Side-chain changes in a nanobody against a Caulobacterales protein

A tryptophan in a loop of the target, followed closely by a leucine and a phenylalanine, marked the site examined here. The target was a PEPxxWA-CTERM sorting domain-containing protein from Caulobacterales, and the binder was a 120-residue nanobody. Nothing was measured experimentally: all structures and binding effects were computed predictions.

Target sequence: MARFAKLAAFAAGLALAAAGAQAQAATWLVTYTASSGAPASANLTVEVADLLNAVGGHDVLGITGDVDGDAITGVITNPVQPFQWWTSDGLFIVDNVLYPTAPSISNAGLFFAGASGNEYNLFSDSASTYELYRAQSGVGYLANSIGAVALVQAPRGPEVESLRGPGAVPEPASWALMILGFGAVGAALRSRRVTLPA

Starting nanobody: QVKLQQSGGGLVQPGGSLRLSCAASESTLSKSPGGWYRQAPGNQRELVATINNVDYINYADSVKGRFTISRDNAKNTVYLQMNNLEPGDTAVYYCNLAESRRRSGITIYWGQGTQVTVSS

Predicted structure:
Amino acid sequence: MARFAKLAAFAAGLALAAAGAQAQAATWLVTYTASSGAPASANLTVEVADLLNAVGGHDVLGITGDVDGDAITGVITNPVQPFQWWTSDGLFIVDNVLYPTAPSISNAGLFFAGASGNEYNLFSDSASTYELYRAQSGVGYLANSIGAVALVQAPRGPEVESLRGPGAVPEPASWALMILGFGAVGAALRSRRVTLPA
Amino acid sequence: QVKLQQSGGGLVQPGGSLRLSCAASESTLSKSPGGWYRQAPGNQRELVATINNVDYINYADSVKGRFTISRDNAKNTVYLQMNNLEPGDTAVYYCNLAESRRRSGITIYWGQGTQVTVSS
């Protein structure tokens, strides 16, 4: 009788260990606020791979949120040449990477699409100054603004985060509840940056 | 300050050719990313062709094989060679050049516009 119970517990333990071997991802809240120009604001939820890539950054797996109310439909990942990515108008290099050291968004920066047909490039200038470039496929440049970025790592969702592979976004249910509950009180949240390697 | 001076437009028969020029007033825009755009009355501006700082070139599908973008960095000039012109190519053509991103902000300079008319 006891032998079967021990075998069942051992099989359950192995299943959990196997589930933990899947690729992991992290979620970042990225807020851009312009000091001049347009677009005026961006509120982004950025999913990144936990593993560092060959250049020491975390590949962006997905982007949602909005730019001035234009809903973001995703990161744009069309490489023009092997290992190089450009804005759709062909003018600027983009990398779609978050770096563990400042500036977390490089001078190449993030490239992502809005539901309105706008395309956005969020990138850093010198120091801590950022820009948001807005263009449209087939039209080119429309506007740009200069501003600042704040980045906060969101808590991991409890359900299936460890089971998701690259390109998947964790289920945000518990993450959304924690964000709503702690929007005014950030001190209660533990920072994963203290426990992660640089 | 920085000016982009356009030239080379005009009236042409279908099947004809024109060459547009966009000369920058300062050498600081040498090798800068930029391109050509067009706008016909009542239409939204359309991207025609672009060239970046490492000479990667992008064309609108409507002009591939007929138009060629090029530049002369010694003259700070970007060109658009337009061959086999069609009445649908009739528009005001604009060039632009973008200043380096490693300065404070993107500054995009625009030419004054050049009319191209292809008579039907």

Residues were numbered sequentially along each chain, without an antibody scheme. In the starting model, binder Pro33 in CDR1 and Thr50 and Asn52 in CDR2 gathered around target Leu91, while binder Asn52 and Val54 lay against target Trp86. CDR3 reached the target's Phe92, Phe123, Tyr133 and Tyr141, and the framework met the stretch around target Val139. Each trial applied its swaps to the best design so far, termed the baseline, and they were kept only if they improved on it.

The first trial made the swaps G34L/R102T/R103S, and computed binding went down. All three positions only grazed the target, before and after. Some contacts formed elsewhere, but binder Asn52 lost its packing on target Leu91 and its hydrogen bond to the target Gly90 backbone, suggesting an indirect cost.

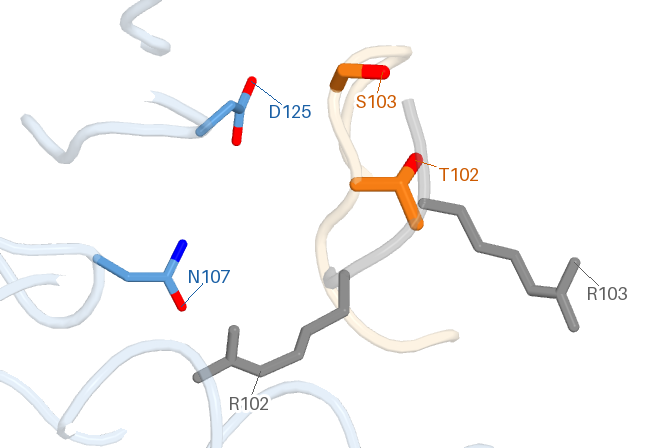
R102T/R103S near target Asn107 and Asp125, with old side chains gray, new ones orange and target residues blue. Each close-up shows one of several predicted models, with close polar atoms joined by dashes; the discussion ignores those that don't recur across predictions.

With G34F/R101K, computed binding also fell. Binder Lys101 kept the arginine's contacts with target Phe92, Phe123 and Asn121 and added hydrogen bonds to target Asn107, while binder Phe34, like the glycine, scarcely reached target Leu91. These contacts did not explain the decline.

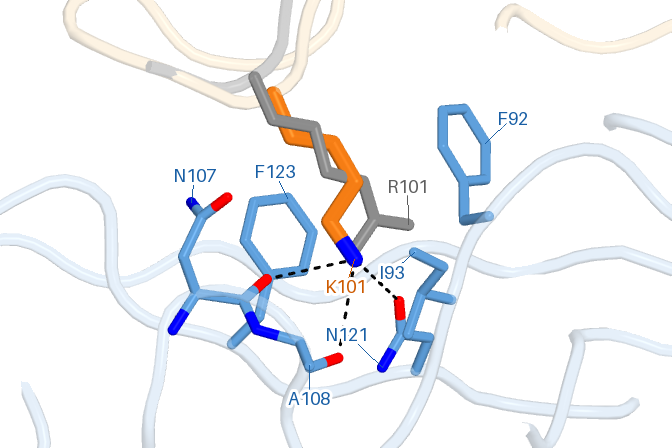
R101K among target Phe92, Asn107, Asn121 and Phe123.

N52M/R102N lowered computed binding sharply. Binder Met52 still lay against target Trp86 but lost the packing on Leu91 and, lacking an amide, the hydrogen bond to the target backbone. Binder Val54 also left the tryptophan. Since binder position 102 remained peripheral, the methionine seemed the likelier cause, although it was not tested alone.

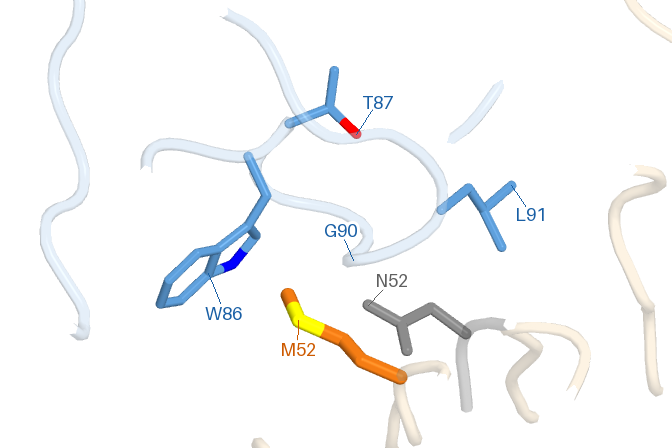
N52M beside target Trp86, Gly90 and Leu91.

After G34F/D55G, computed binding dropped far below the baseline. Binder Gly34 had only brushed target Leu91, binder Asp55 had made no lasting contact, and the variant could not be placed reliably. Glycine fits spaces and backbone angles that phenylalanine cannot, so the damage may have arisen within the nanobody.

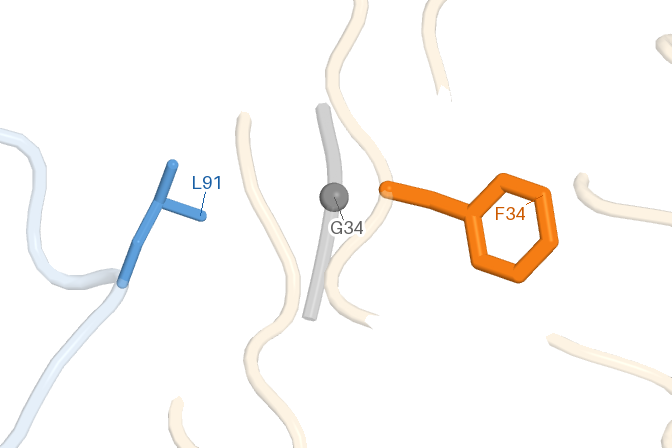
G34F beside target Leu91.

The pair G34S/R101L reduced computed binding. Binder Ser34 stayed at the fringe of target Leu91. Binder Leu101, shorter than arginine and without its polar tip, gave up the packing on target Phe92 and Phe123 and the hydrogen bond to target Asn121. Either swap could have been responsible.

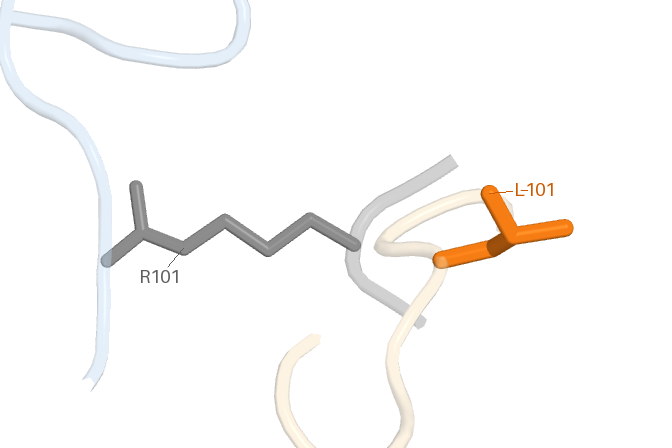
R101L, with the old binder laid onto the new pose and no target residue close enough to draw.

R101L/G105Y left computed binding about level. Binder Leu101 again lost the arginine's contacts, while Tyr105 preserved the glycine's backbone hydrogen bonds to target Asp125 and Glu131 and added packing on target Ile146. Either the tyrosine offset a loss, or the arginine mattered little and G34S had caused the preceding decline.

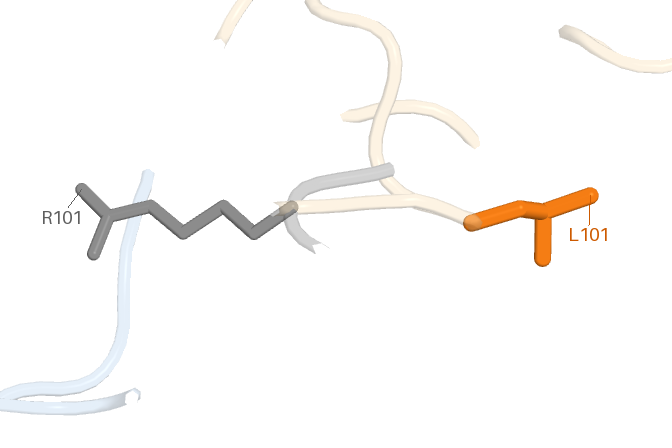
R101L, with the old binder superimposed on the new pose and no target residue in drawing range.

For N53D/Y56D, computed binding was essentially unchanged. Binder position 53 lost a glancing contact with target Trp86, and position 56 moved from target Val80 to that tryptophan. Binder Asn52 lost its hydrogen bond to target Gly90, so that bond alone appeared not to be essential.

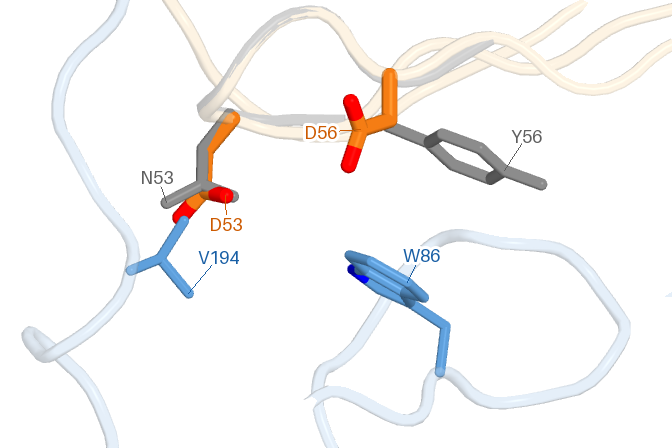
N53D/Y56D with target Trp86 and Val194, the old binder laid onto the new pose.

N52T/I106V/I108P sent computed binding steeply down, and no dependable arrangement of the complex emerged. In the baseline, binder Asn52 had held the tryptophan loop, Ile106 had rested on target Phe123 and Tyr133, and Ile108 on target Tyr141. Valine shortens a hydrophobic side chain and proline constrains the backbone, but their effects could not be separated from the CDR2 swap.

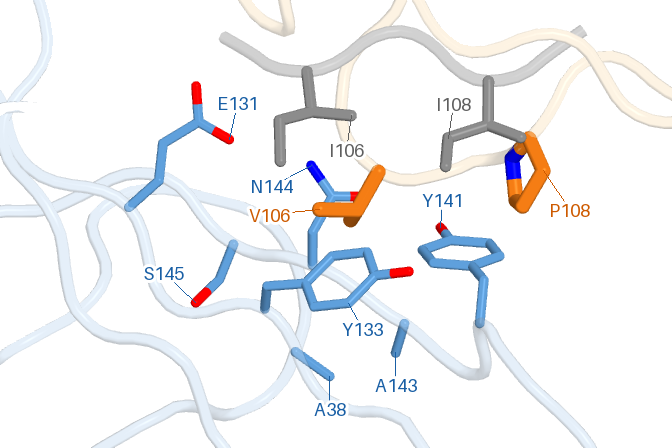
I106V/I108P laid onto the earlier pose, near target Glu131, Tyr133, Tyr141 and Asn144.

The trial of N52A/Y56F/R101K gave a large fall in computed binding. Binder Lys101 added hydrogen bonds to the target backbone, and Phe56 lay on target Trp86 instead of Val80. Binder Ala52, however, kept only the tryptophan contact, losing target Gly90 and Leu91, and binder Val54 disengaged as it had with methionine. The added bonds apparently could not compensate for a loosened CDR2.

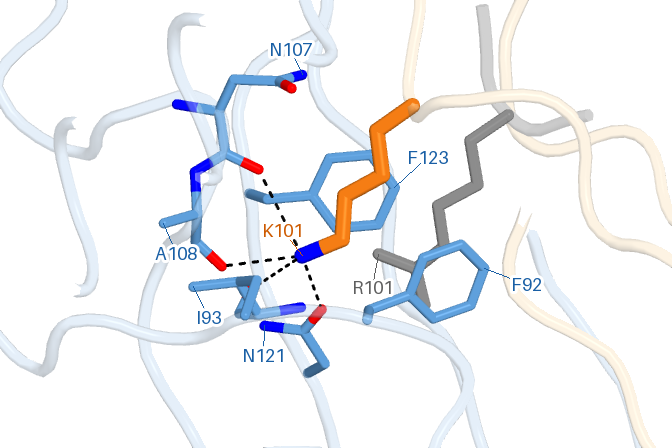
R101K with target Phe92, Ile93, Asn107, Ala108, Asn121 and Phe123.

With Y56D/R102F, computed binding went down markedly, and the binder's placement became uncertain. Binder Tyr56 had leaned on target Val80, whereas Arg102 had hardly met target Asn107. Because Y56D had been tolerated alongside N53D, suspicion fell on the phenylalanine, a hydrophobic ring replacing a probably exposed charge.

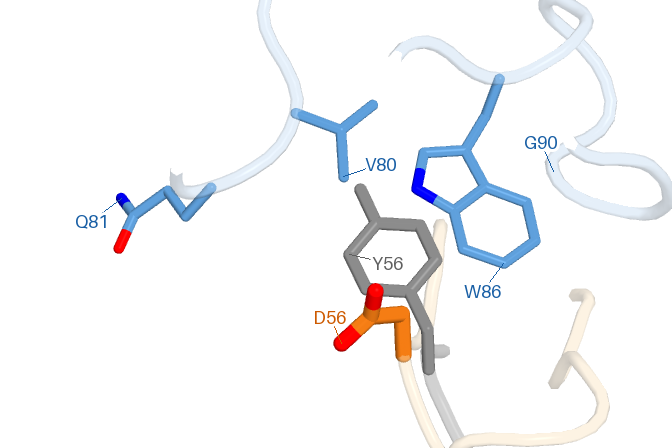
Y56D near target Val80, Gln81, Trp86 and Gly90.

T50H/R101T cut computed binding severely and left no trustworthy model of the contacts. Binder Thr50 had hydrogen-bonded to the target Asp89 backbone while touching Leu91, a close fit that a histidine ring might not reproduce. Binder Arg101 had already been replaced once without net loss, which pointed tentatively to position 50.

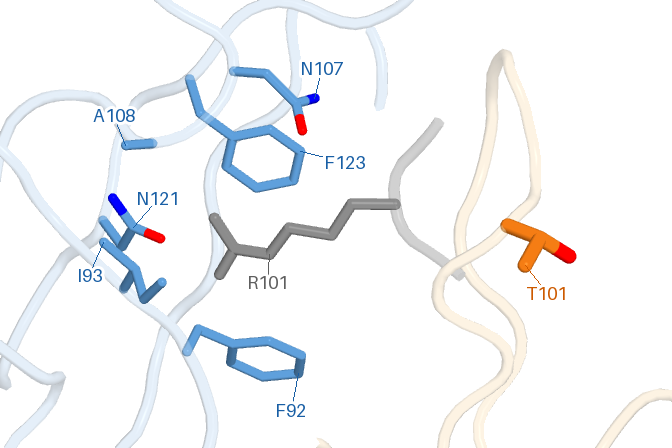
R101T laid onto the earlier pose, near target Phe92, Asn107, Asn121 and Phe123.

The swaps N52D/S104F produced another steep decline in computed binding, with no reliable placement. Aspartate resembles asparagine in shape but is charged and lacks its hydrogen-bond donor, plausibly a poor match for target Trp86, Gly90 and Leu91. Binder Ser104 had skirted target Asp125 and Glu131, where a bulky nonpolar ring may also have been unfavorable.

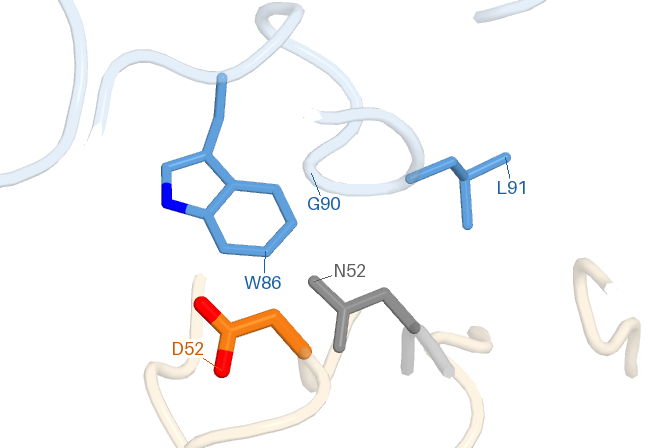
N52D beside target Trp86, Gly90 and Leu91.

Under V54H/Y56V/S104G, computed binding decreased. Binder His54 only brushed target Trp86, where valine had packed, and binder Val56 no longer reached target Val80. Binder position 104 remained marginal. Reduced hydrophobic packing by CDR2 offered a reasonable explanation.

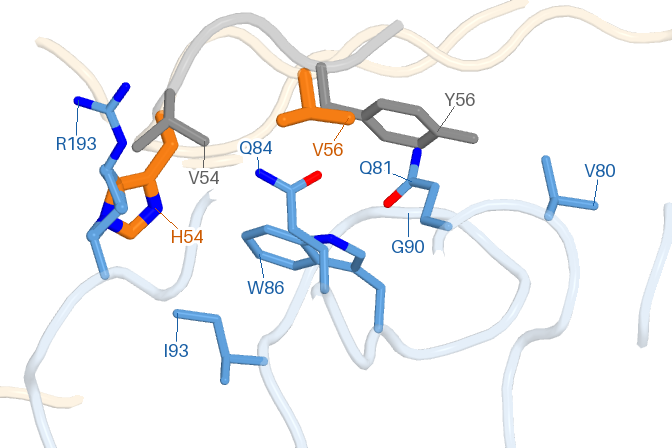
V54H/Y56V near target Val80, Gln81 and Trp86.

Y56F/R102T made little difference to computed binding. The ring at binder position 56 moved from target Val80 to Trp86 and Gly90, and binder Thr102 made no persistent contact. Binder Arg101 lost its hold on target Phe92, Asn121 and Phe123, a further sign that those contacts were dispensable.

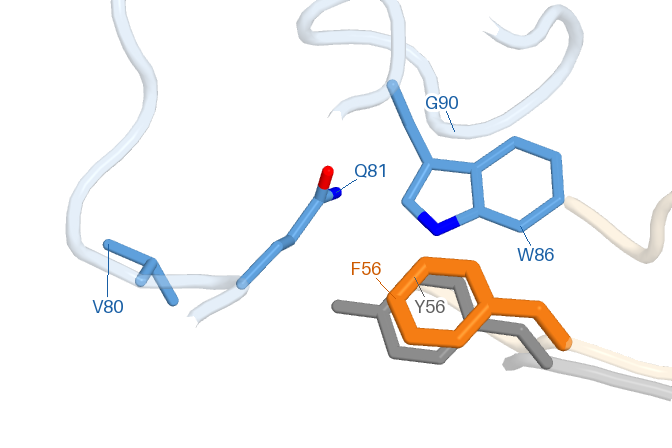
Y56F among target Val80, Gln81, Trp86 and Gly90.

With A98S/S104R/I108F, computed binding held roughly steady. Binder Phe108 kept the isoleucine's contact with target Tyr141 and extended to Leu91, Phe92 and Tyr133. Meanwhile, the binder's polar Ser98 largely lost the alanine's packing on target Phe92, Arg104 found no partner, and Gly105 lost its bond to target Asp125. Gains and losses may have cancelled.

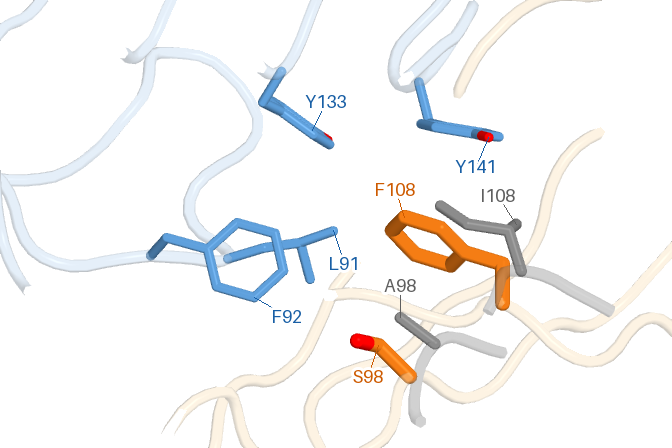
A98S/I108F with target Leu91, Phe92, Tyr133 and Tyr141.

P33S/G34D/I51L brought computed binding down. Binder Ser33 kept the proline's packing on target Leu91 and added a hydrogen bond to its backbone, while binder positions 34 and 51 lost their faint contact with that leucine. The nanobody settled differently and formed some contacts elsewhere, but its Thr50 and Asn52 both came away from target Leu91, and Asn52 lost its bond to target Gly90. The looser hold of CDR2 on this loop may have outweighed the additions, although no single swap could be blamed.

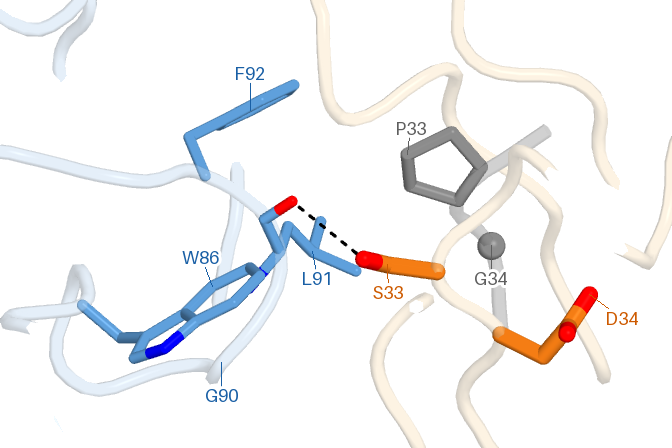
P33S/G34D near target Trp86, Gly90, Leu91 and Phe92.

R102P/R103S raised computed binding, and this variant replaced the starting design as the baseline. Neither position engaged the target appreciably, before or after. The binder shifted, and its Arg101 released target Phe92, Asn121 and Phe123, so new contacts did not account for the gain. Proline may have restricted CDR3 to a useful shape, or removing neighboring positive charges may have eased repulsion within the loop.

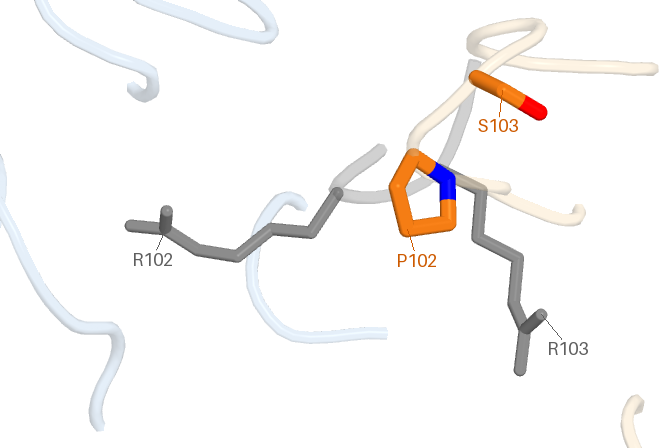
R102P/R103S, with the old binder laid onto the new pose and no target residue near enough to show.

When A98F/T107K/I108V was added to that baseline, computed binding went up greatly, and the swaps were retained. Binder Ala98 had packed only against target Phe92, whereas Phe98 spanned target Leu91, Phe92, Tyr133 and Tyr141. Binder Val108 preserved the contact with target Tyr141, and position 107 stayed clear of the target. Filling this largely aromatic patch with a ring was the likeliest source of the gain, although no variant isolated it.

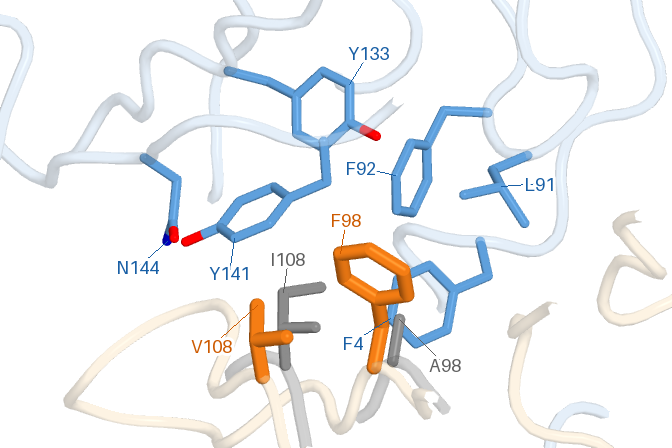
A98F/I108V among target Leu91, Phe92, Tyr133 and Tyr141.

The best design overall therefore carried A98F/R102P/R103S/T107K/I108V. Its computed binding stood far above that of the start, and its interface was predicted with confidence.

Final nanobody: QVKLQQSGGGLVQPGGSLRLSCAASESTLSKSPGGWYRQAPGNQRELVATINNVDYINYADSVKGRFTISRDNAKNTVYLQMNNLEPGDTAVYYCNLFESRPSSGIKVYWGQGTQVTVSS

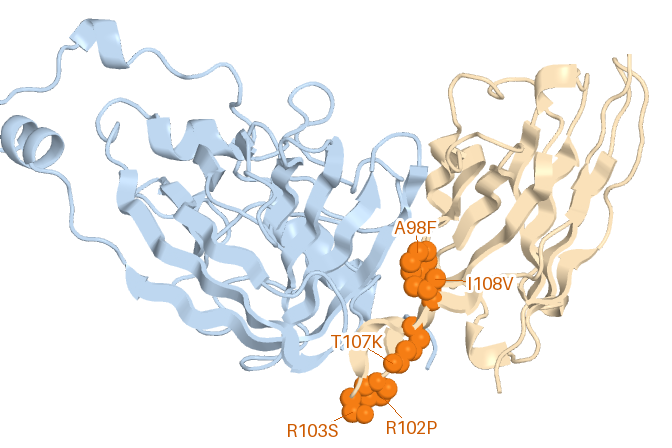
The whole final complex, with the target pale blue, the binder pale orange and side chains that differ from the start as orange spheres.

The predictions favored a binder that covered the target's Leu91, Phe92, Tyr133 and Tyr141 with an aromatic ring from position 98, supported by aliphatic side chains at binder positions 106 and 108. A ring reaching the same patch from position 108 gave no net gain in the combination tried. Against the target's Trp86 loop, they favored keeping the binder's Pro33, the compact hydrogen-bonding Thr50 and Asn52, and the hydrophobic Val54. Framework Gln44, Arg45 and Leu47 also carried the interface, but were never varied.

Proline and serine were preferred over the arginines at binder positions 102 and 103, while positions 56 and 101 appeared more forgiving. The swaps to avoid, with the caution that none was tested alone, were replacements of binder Gly34 or Asn52, which always accompanied lower computed binding, and bulky rings at binder positions 50, 102 and 104.